Side-chain swaps in a minibinder against an ABM domain-containing protein

The binder covered a surface of the target, an ABM domain-containing protein, that ran from a polar loop across a largely nonpolar helical face to neighbouring strands bearing charged side chains. All structures and changes in binding were predicted computationally, and none was confirmed by measurement.

Target sequence: MKYIFEIPIKEGYTAEDYAEAWLRASELIQRAPGACGTELHRMIGDPDRLIAIAQWENKASRDAMELQHNPDVAEIVRSAAAFCEIRPIGEFEDPERVVNPSTGH

Starting sequence of the 73-residue binder: SEEERARRQERLVRRMKELAAEHDRARRAGDREAMERILAQMQAVMAEMDNPGSAMFAMKVISRAERDIEEAQ

Co-folded model of the target and the binder:
Amino acid sequence: MKYIFEIPIKEGYTAEDYAEAWLRASELIQRAPGACGTELHRMIGDPDRLIAIAQWENKASRDAMELQHNPDVAEIVRSAAAFCEIRPIGEFEDPERVVNPSTGH
Amino acid sequence: SEEERARRQERLVRRMKELAAEHDRARRAGDREAMERILAQMQAVMAEMDNPGSAMFAMKVISRAERDIEEAQ
Repeated sequence: MKYIFEIPIKEGYTAEDYAEAWLRASELIQRAPGACGTELHRMIGDPDRLIAIAQWENKASRDAMELQHNPDVAEIVRSAAAFCEIRPIGEFEDPERVVNPSTGH
Repeated sequence: SEEERARRQERLVRRMKELAAEHDRARRAGDREAMERILAQMQAVMAEMDNPGSAMFAMKVISRAERDIEEAQ
């Protein structure tokens, strides 16, 4: 499954301020069972708008991560609130359909 | 105990939901001072959270409350 959220950066701060906090929090979160990686993307044309895309084996493993005692992550999230917003886009299943480019063979 | 910690986090999430409902009522009433007072209460509740889910939920609620205050100005 994928969890996707948008991160608008507040005026007076930078995407780098968030990216540093995101890295620290993500390294801790990715230790949880079922974590399958995560990535942060900057919006083309808007340097102060990012999205994060996290992958998990299933919803149950991500839900379990959310309930774990992790005060270091909670503190990072609290401090990040000063310089960004978190706008969830949603939780998505594995691809229902896939189309790939032709290989030319 | 882990069970006691988990129950405390559930109570904090419930309190955050109650504050969100109070904030929405204040917004509909045009009561900006109440909206700001409730936002400060939301921040105090978030300070006591110790798991990723509670903290992220609180940040989402707080972000919406901040946007609503800006739109009311």

Each variant was made from, and compared with, the best design so far, termed the reference. All swaps were in the binder.

(1) The first variant combined glutamate 2 to tryptophan, asparagine 51 to aspartate, proline 52 to asparagine and glycine 53 to leucine. It was predicted to hurt binding severely, and no reliable pose emerged. At the start of binder helix 3, Pro52 had nestled against target Met65, Glu66, Asn70 and Val73, while Gly53 shared a backbone hydrogen bond with target Glu66. Replacing both may have distorted this close fit.

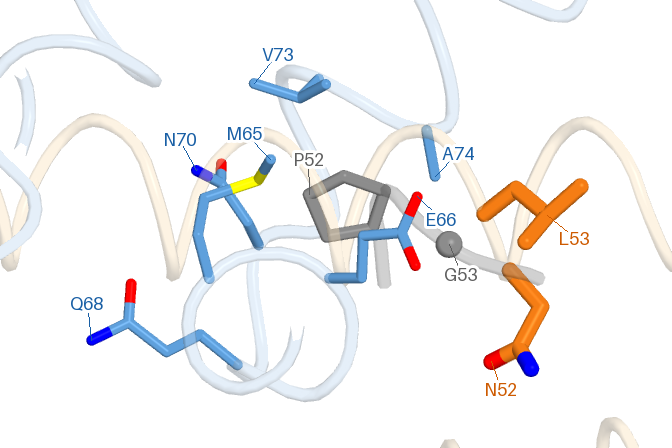
Proline 52 to asparagine and glycine 53 to leucine, overlaid on the reference pose near target Met65, Glu66 and Val73, with old side chains gray, new ones orange and target residues blue. Each close-up shows one of several predicted models, with close polar atoms joined by dashes; only those that persist from model to model count as bonds in the text.

(2) When introduced together, glutamate 2 to tyrosine, methionine 49 to aspartate and serine 63 to tyrosine greatly impaired predicted binding. The binder could not be placed with confidence. Its loop residue Met49 had hydrogen-bonded through the backbone to target Arg78, and Ser63 in helix 3 had rested on target Glu85, where a large ring may have lacked room.

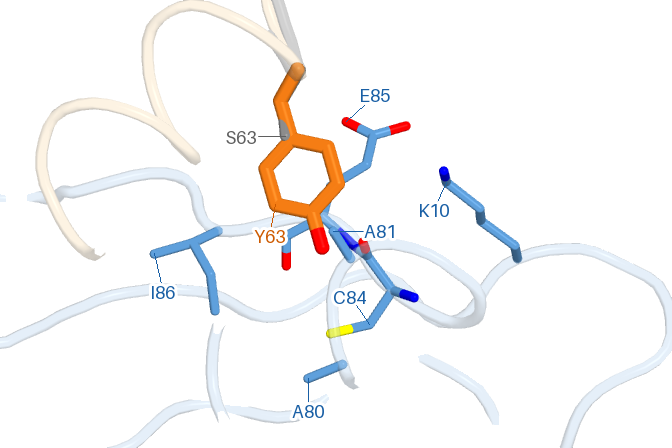
Serine 63 to tyrosine, overlaid on the reference pose near target Glu85 and Ile86.

(3) Methionine 46 to glutamate with glutamate 66 to tyrosine, versus the reference: a large predicted advantage to the reference. Met46 in binder helix 2 had lain against target Arg78, and binder Glu66 in helix 3 had formed a salt bridge with target Lys10. The variant had no dependable pose, perhaps because it gave up both a nonpolar contact and a charge pair.

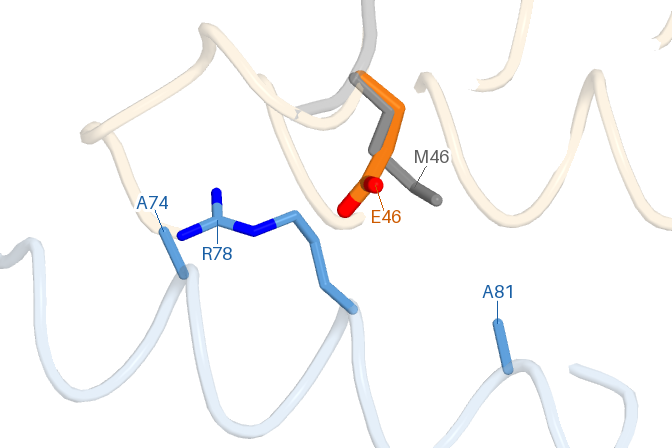
Methionine 46 to glutamate, overlaid on the reference pose near target Ala74, Arg78 and Ala81.

(4) Methionine 46 to lysine with glutamate 66 to aspartate amounted to a major predicted setback. The binding geometry was uncertain. Lysine would have put positive charge beside target Arg78, and the shorter aspartate may have fallen short of target Lys10.

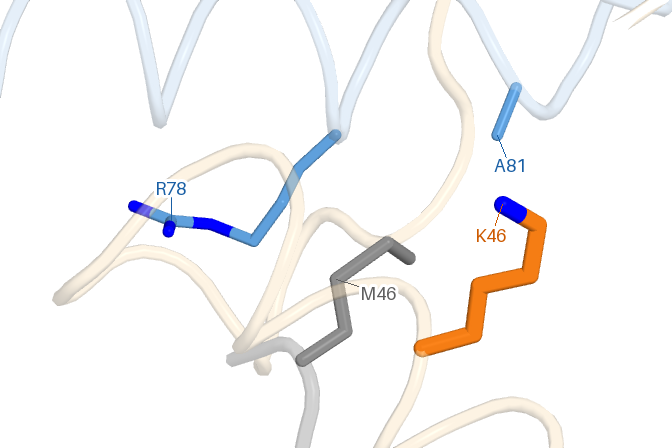
Methionine 46 to lysine, overlaid on the reference pose near target Arg78 and Ala81.

(5) With arginine 5 to glutamate, alanine 47 to proline, methionine 49 to valine and lysine 60 to valine introduced, predicted affinity fell sharply. The swapped positions kept their contacts, and Val60 in helix 3 touched target Ile86 as well as Pro88, although binder Asp50 lost its hydrogen bond to target His69. These small changes explained little, but proline, which lacks a backbone amide hydrogen, may have disturbed helix 2.

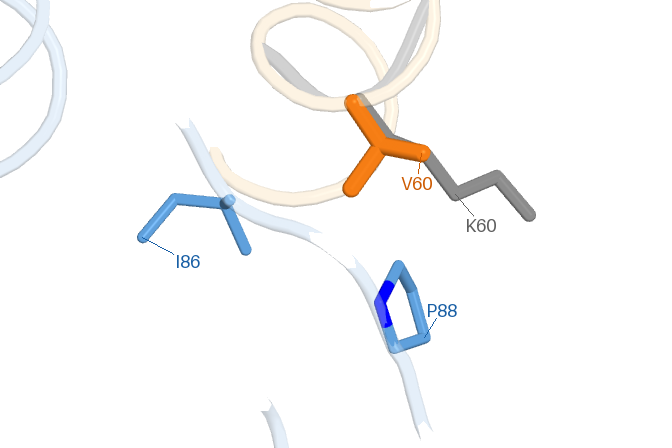
Lysine 60 to valine beside target Ile86 and Pro88.

(6) The complex bearing aspartate 50 to glutamine and methionine 56 to lysine was predicted to be far looser than with the reference. No convincing arrangement was found. Asp50 in the binder loop had engaged target His69, Asn70 and Pro71. Met56 in helix 3 had covered target Val77, a nonpolar neighbour probably ill suited to lysine's charge.

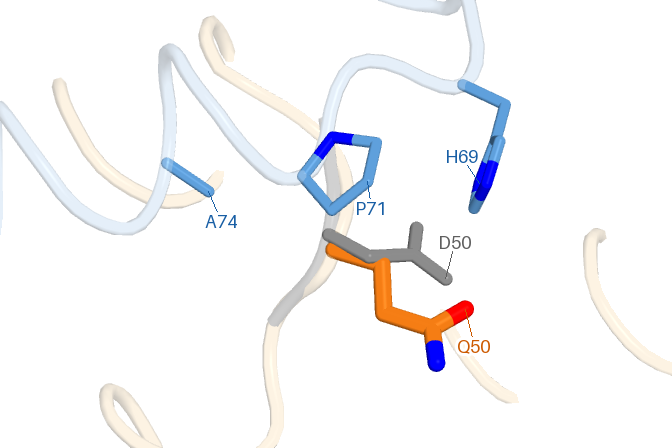
Aspartate 50 to glutamine, overlaid on the reference pose near target His69 and Pro71.

(7) Next came glutamate 2 to asparagine, methionine 46 to glutamate and proline 52 to leucine. They were predicted to hurt binding greatly, leaving the pose unresolved. Glu2 in binder helix 1 had only grazed target His69, so the likelier causes were the loss of methionine against target Arg78 and of the compact proline ring against target Met65 and Val73.

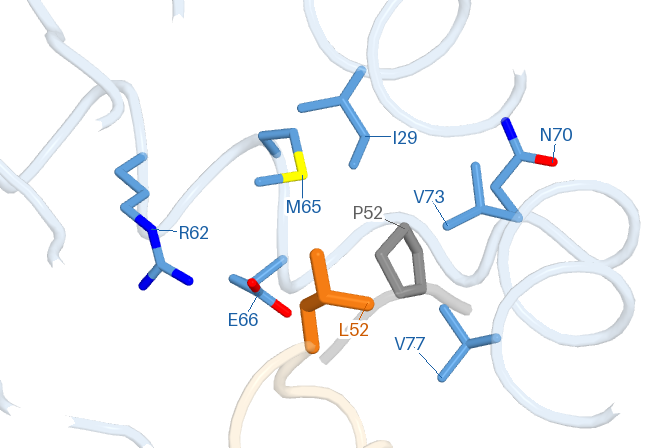
Proline 52 to leucine among target Met65, Glu66, Asn70 and Val73.

(8) When introduced into the binder loop, methionine 49 to alanine, aspartate 50 to glutamate and asparagine 51 to serine improved predicted binding. Ser51 exchanged asparagine's contact with target Leu67 for a hydrogen bond to the backbone of target Glu66. Ala49 preserved the bond to target Arg78, which used only the binder's backbone. Glu50 still touched target His69 but no longer hydrogen-bonded to it, and binder Met56 newly reached target Phe5. The loop may have seated better, though no swap was tested alone. This variant became the reference.

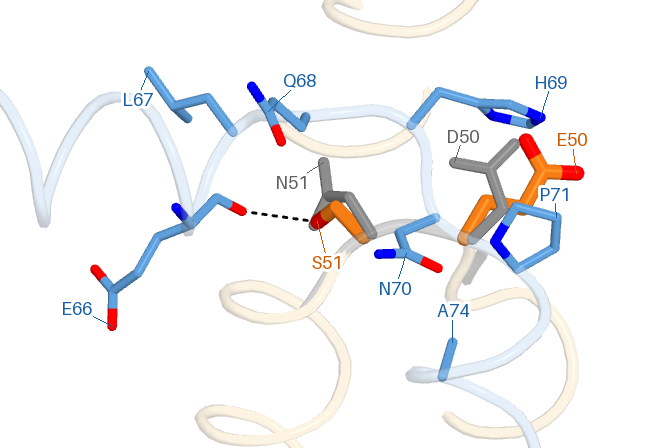
Aspartate 50 to glutamate and asparagine 51 to serine beside target Glu66, Leu67, His69 and Asn70.

(9) Serine 54 to phenylalanine with arginine 67 to aspartate, versus the reference: a large predicted advantage to the reference. In helix 3, Ser54 had skimmed target Glu66, and phenylalanine found no lasting partner. Asp67 replaced a salt bridge to target Glu85 with a probably repulsive pairing of negative charges. Binder Met56 and Met59 also lost contact with target Phe5 and Val77, respectively.

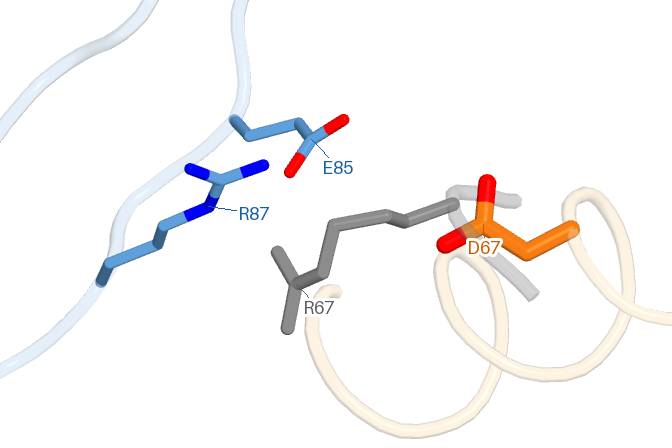
Arginine 67 to aspartate beside target Glu85 and Arg87.

(10) Aspartate 24 to glutamate, alanine 47 to glycine, glutamate 50 back to aspartate and methionine 59 to leucine amounted to a predicted improvement. Leu59 in helix 3 retained target Val77, Ala81 and Ile86 but relinquished Ala80, Cys84 and Glu85, suggesting that fit mattered more than reach. Gly47 lost a backbone hydrogen bond to target Arg78, while binder Arg5 gained a bond to the backbone of target Leu67. Binder position 50 kept its contacts, and position 24 stayed outside the interface. The contacts singled out no cause, and all four swaps were carried forward.

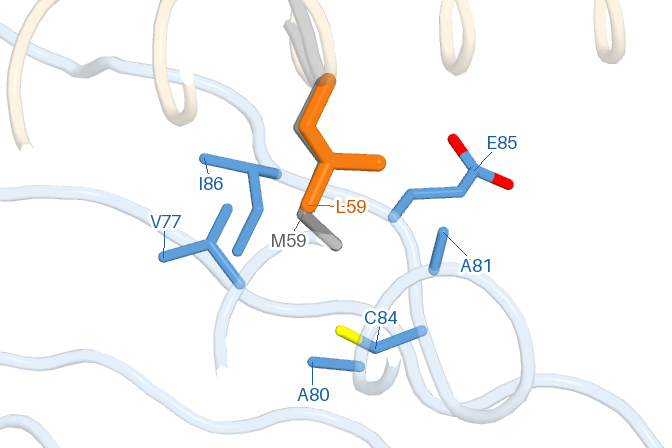
Methionine 59 to leucine against target Val77, Ala81 and Ile86.

(11) With alanine 20 to valine, aspartate 50 to threonine, serine 51 to leucine and alanine 55 to leucine introduced, predicted affinity dropped steeply. No trustworthy pose remained. Binder position 20 had lain outside the interface, whereas Asp50 had met target His69. Leu51 lacked the hydroxyl for bonding to target Glu66, and Leu55 may have crowded target Ala74 and Val77, against which alanine had fitted.

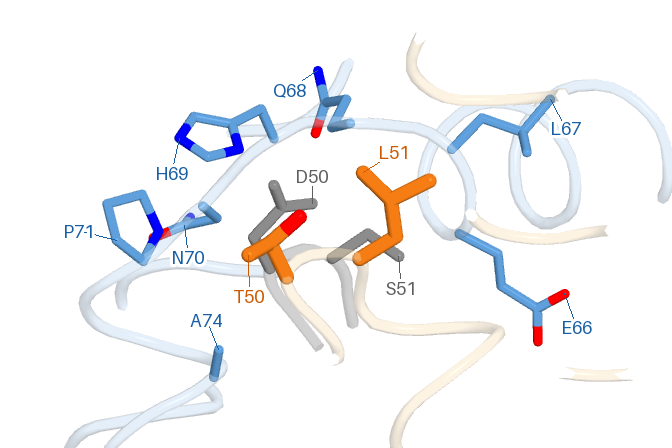
Serine 51 to leucine and aspartate 50 to threonine near target Glu66, His69 and Asn70.

(12) The complex bearing methionine 46 to aspartate, serine 54 to tyrosine and methionine 56 to lysine was expected to be much looser than with the reference. Its geometry was left in doubt. Binder Ser54 had been peripheral, but Met46 had leaned on target Arg78, and Met56 on target Phe5, Val77 and Ile86. Burying charges in their place was probably costly.

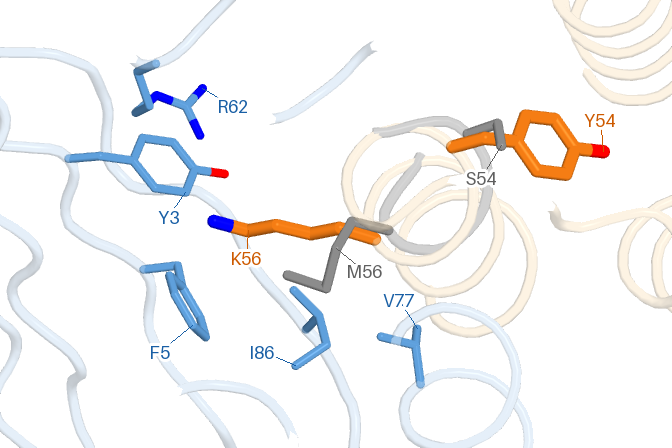
Methionine 56 to lysine and serine 54 to tyrosine, overlaid on the reference pose near target Phe5, Arg62, Val77 and Ile86.

(13) Another variant paired alanine 55 to histidine with arginine 67 to tyrosine. It was predicted to hurt binding badly and could not be positioned reliably. Histidine may have been too bulky beside target Ala74 and Val77, and neutral tyrosine could not replace the salt bridge to target Glu85.

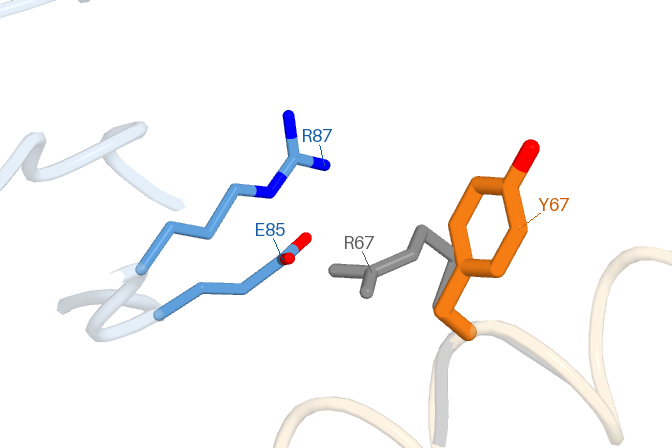
Arginine 67 to tyrosine, overlaid on the reference pose near target Glu85 and Arg87.

(14) When introduced together, aspartate 50 to isoleucine, glutamate 66 to histidine and arginine 67 to lysine strongly impaired modelled binding. Ile50 kept aspartate's contacts and added target Pro71. However, the salt bridges to target Lys10 and Glu85 both disappeared, and Lys67 remained near the like charge of target Arg87. Binder Arg5, Met56 and Lys60 also lost interactions with target Leu67, Phe5 and Pro88, respectively, suggesting a wider loosening.

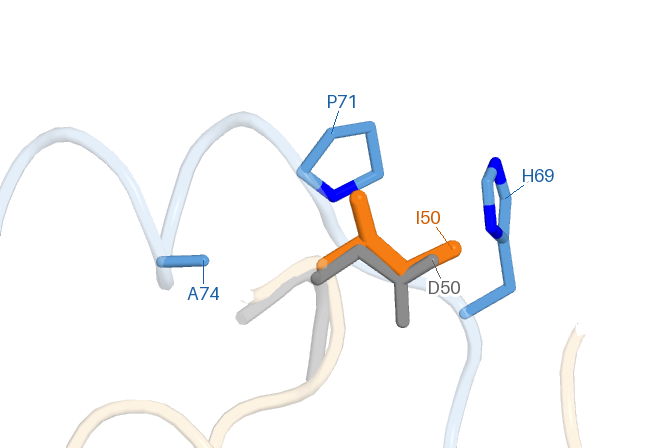
Aspartate 50 to isoleucine beside target His69 and Pro71.

(15) Glutamate 36 to leucine with methionine 46 to phenylalanine, versus the reference: a predicted advantage to the variant. Both lay in helix 2. Phe46 kept the packing and backbone hydrogen bond with target Arg78 and extended onto target Val77 and Ala81, plausibly covering more nonpolar surface. Position 36 made no steady target contact before or after, though an indirect contribution remained possible. Both swaps were retained.

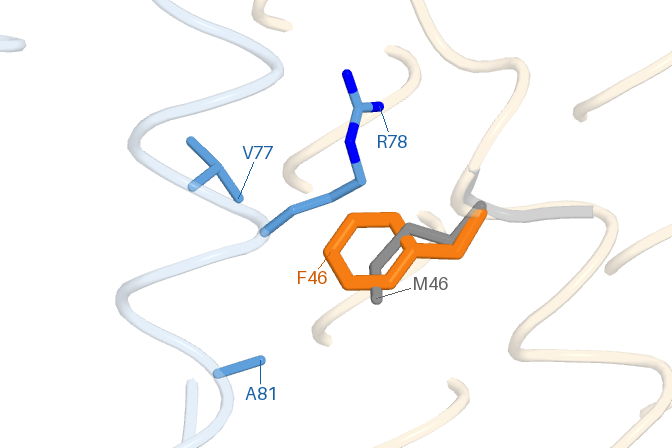
Methionine 46 to phenylalanine against target Val77, Arg78 and Ala81.

(16) Phenylalanine 46 to methionine, alanine 49 to methionine, serine 51 to histidine and leucine 59 to phenylalanine amounted to a large predicted setback. His51 bonded to the backbone of target Leu67 instead of Glu66, Phe59 spread onto target Ala80, Cys84 and Glu85, and binder Asp50 regained its bond to target His69. The losses apparently weighed more: binder positions 46 and 49 gave up their backbone bonds to target Arg78, position 46 left target Val77 and Ala81, and binder Met56 left target Phe5.

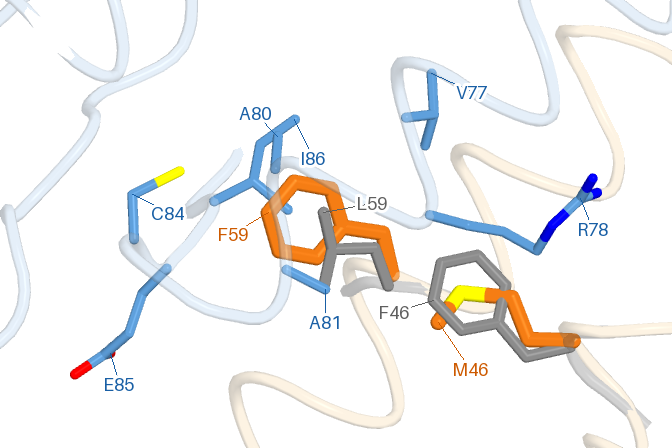
Leucine 59 to phenylalanine and phenylalanine 46 to methionine near target Val77, Arg78, Ala81 and Ile86.

The best design was variant 15, predicted to bind far better than the starting binder. It differed from the start by Glu24, Leu36, Phe46, Gly47, Ala49, Ser51 and Leu59.

Final sequence: SEEERARRQERLVRRMKELAAEHERARRAGDREAMLRILAQMQAVFGEADSPGSAMFALKVISRAERDIEEAQ

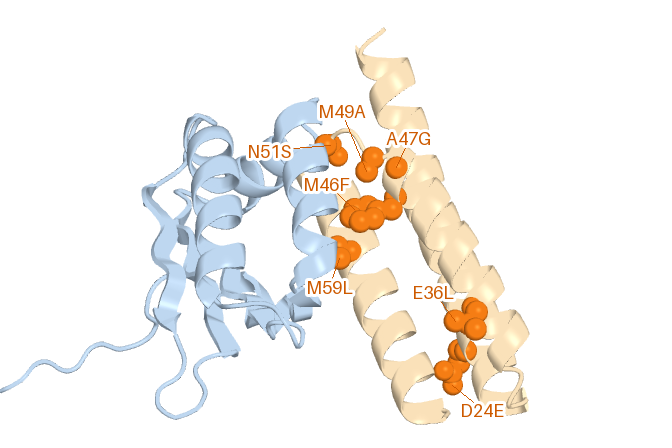
The final complex, with the target pale blue, the binder pale orange and side chains that differ from the start as orange spheres.

Because swaps always came in groups, individual preferences remained inferences. The predictions favored nonpolar binder side chains, namely Phe46, Met56 and Leu59, over the patch formed by target Phe5, Val77, Ala81 and Ile86. Where the chains met closely, they favored compact binder residues (Ala49, Ser51, Pro52, Gly53 and Ala55) and an acidic one at 50, with hydrogen bonds to target Glu66, Asn70 and Arg78. Farther along helix 3, they favored binder Glu66 and Arg67 opposite target Lys10 and Glu85. They disfavored variants that put charge at binder position 46 or 56, added bulk at positions 51 to 55, or broke either salt bridge.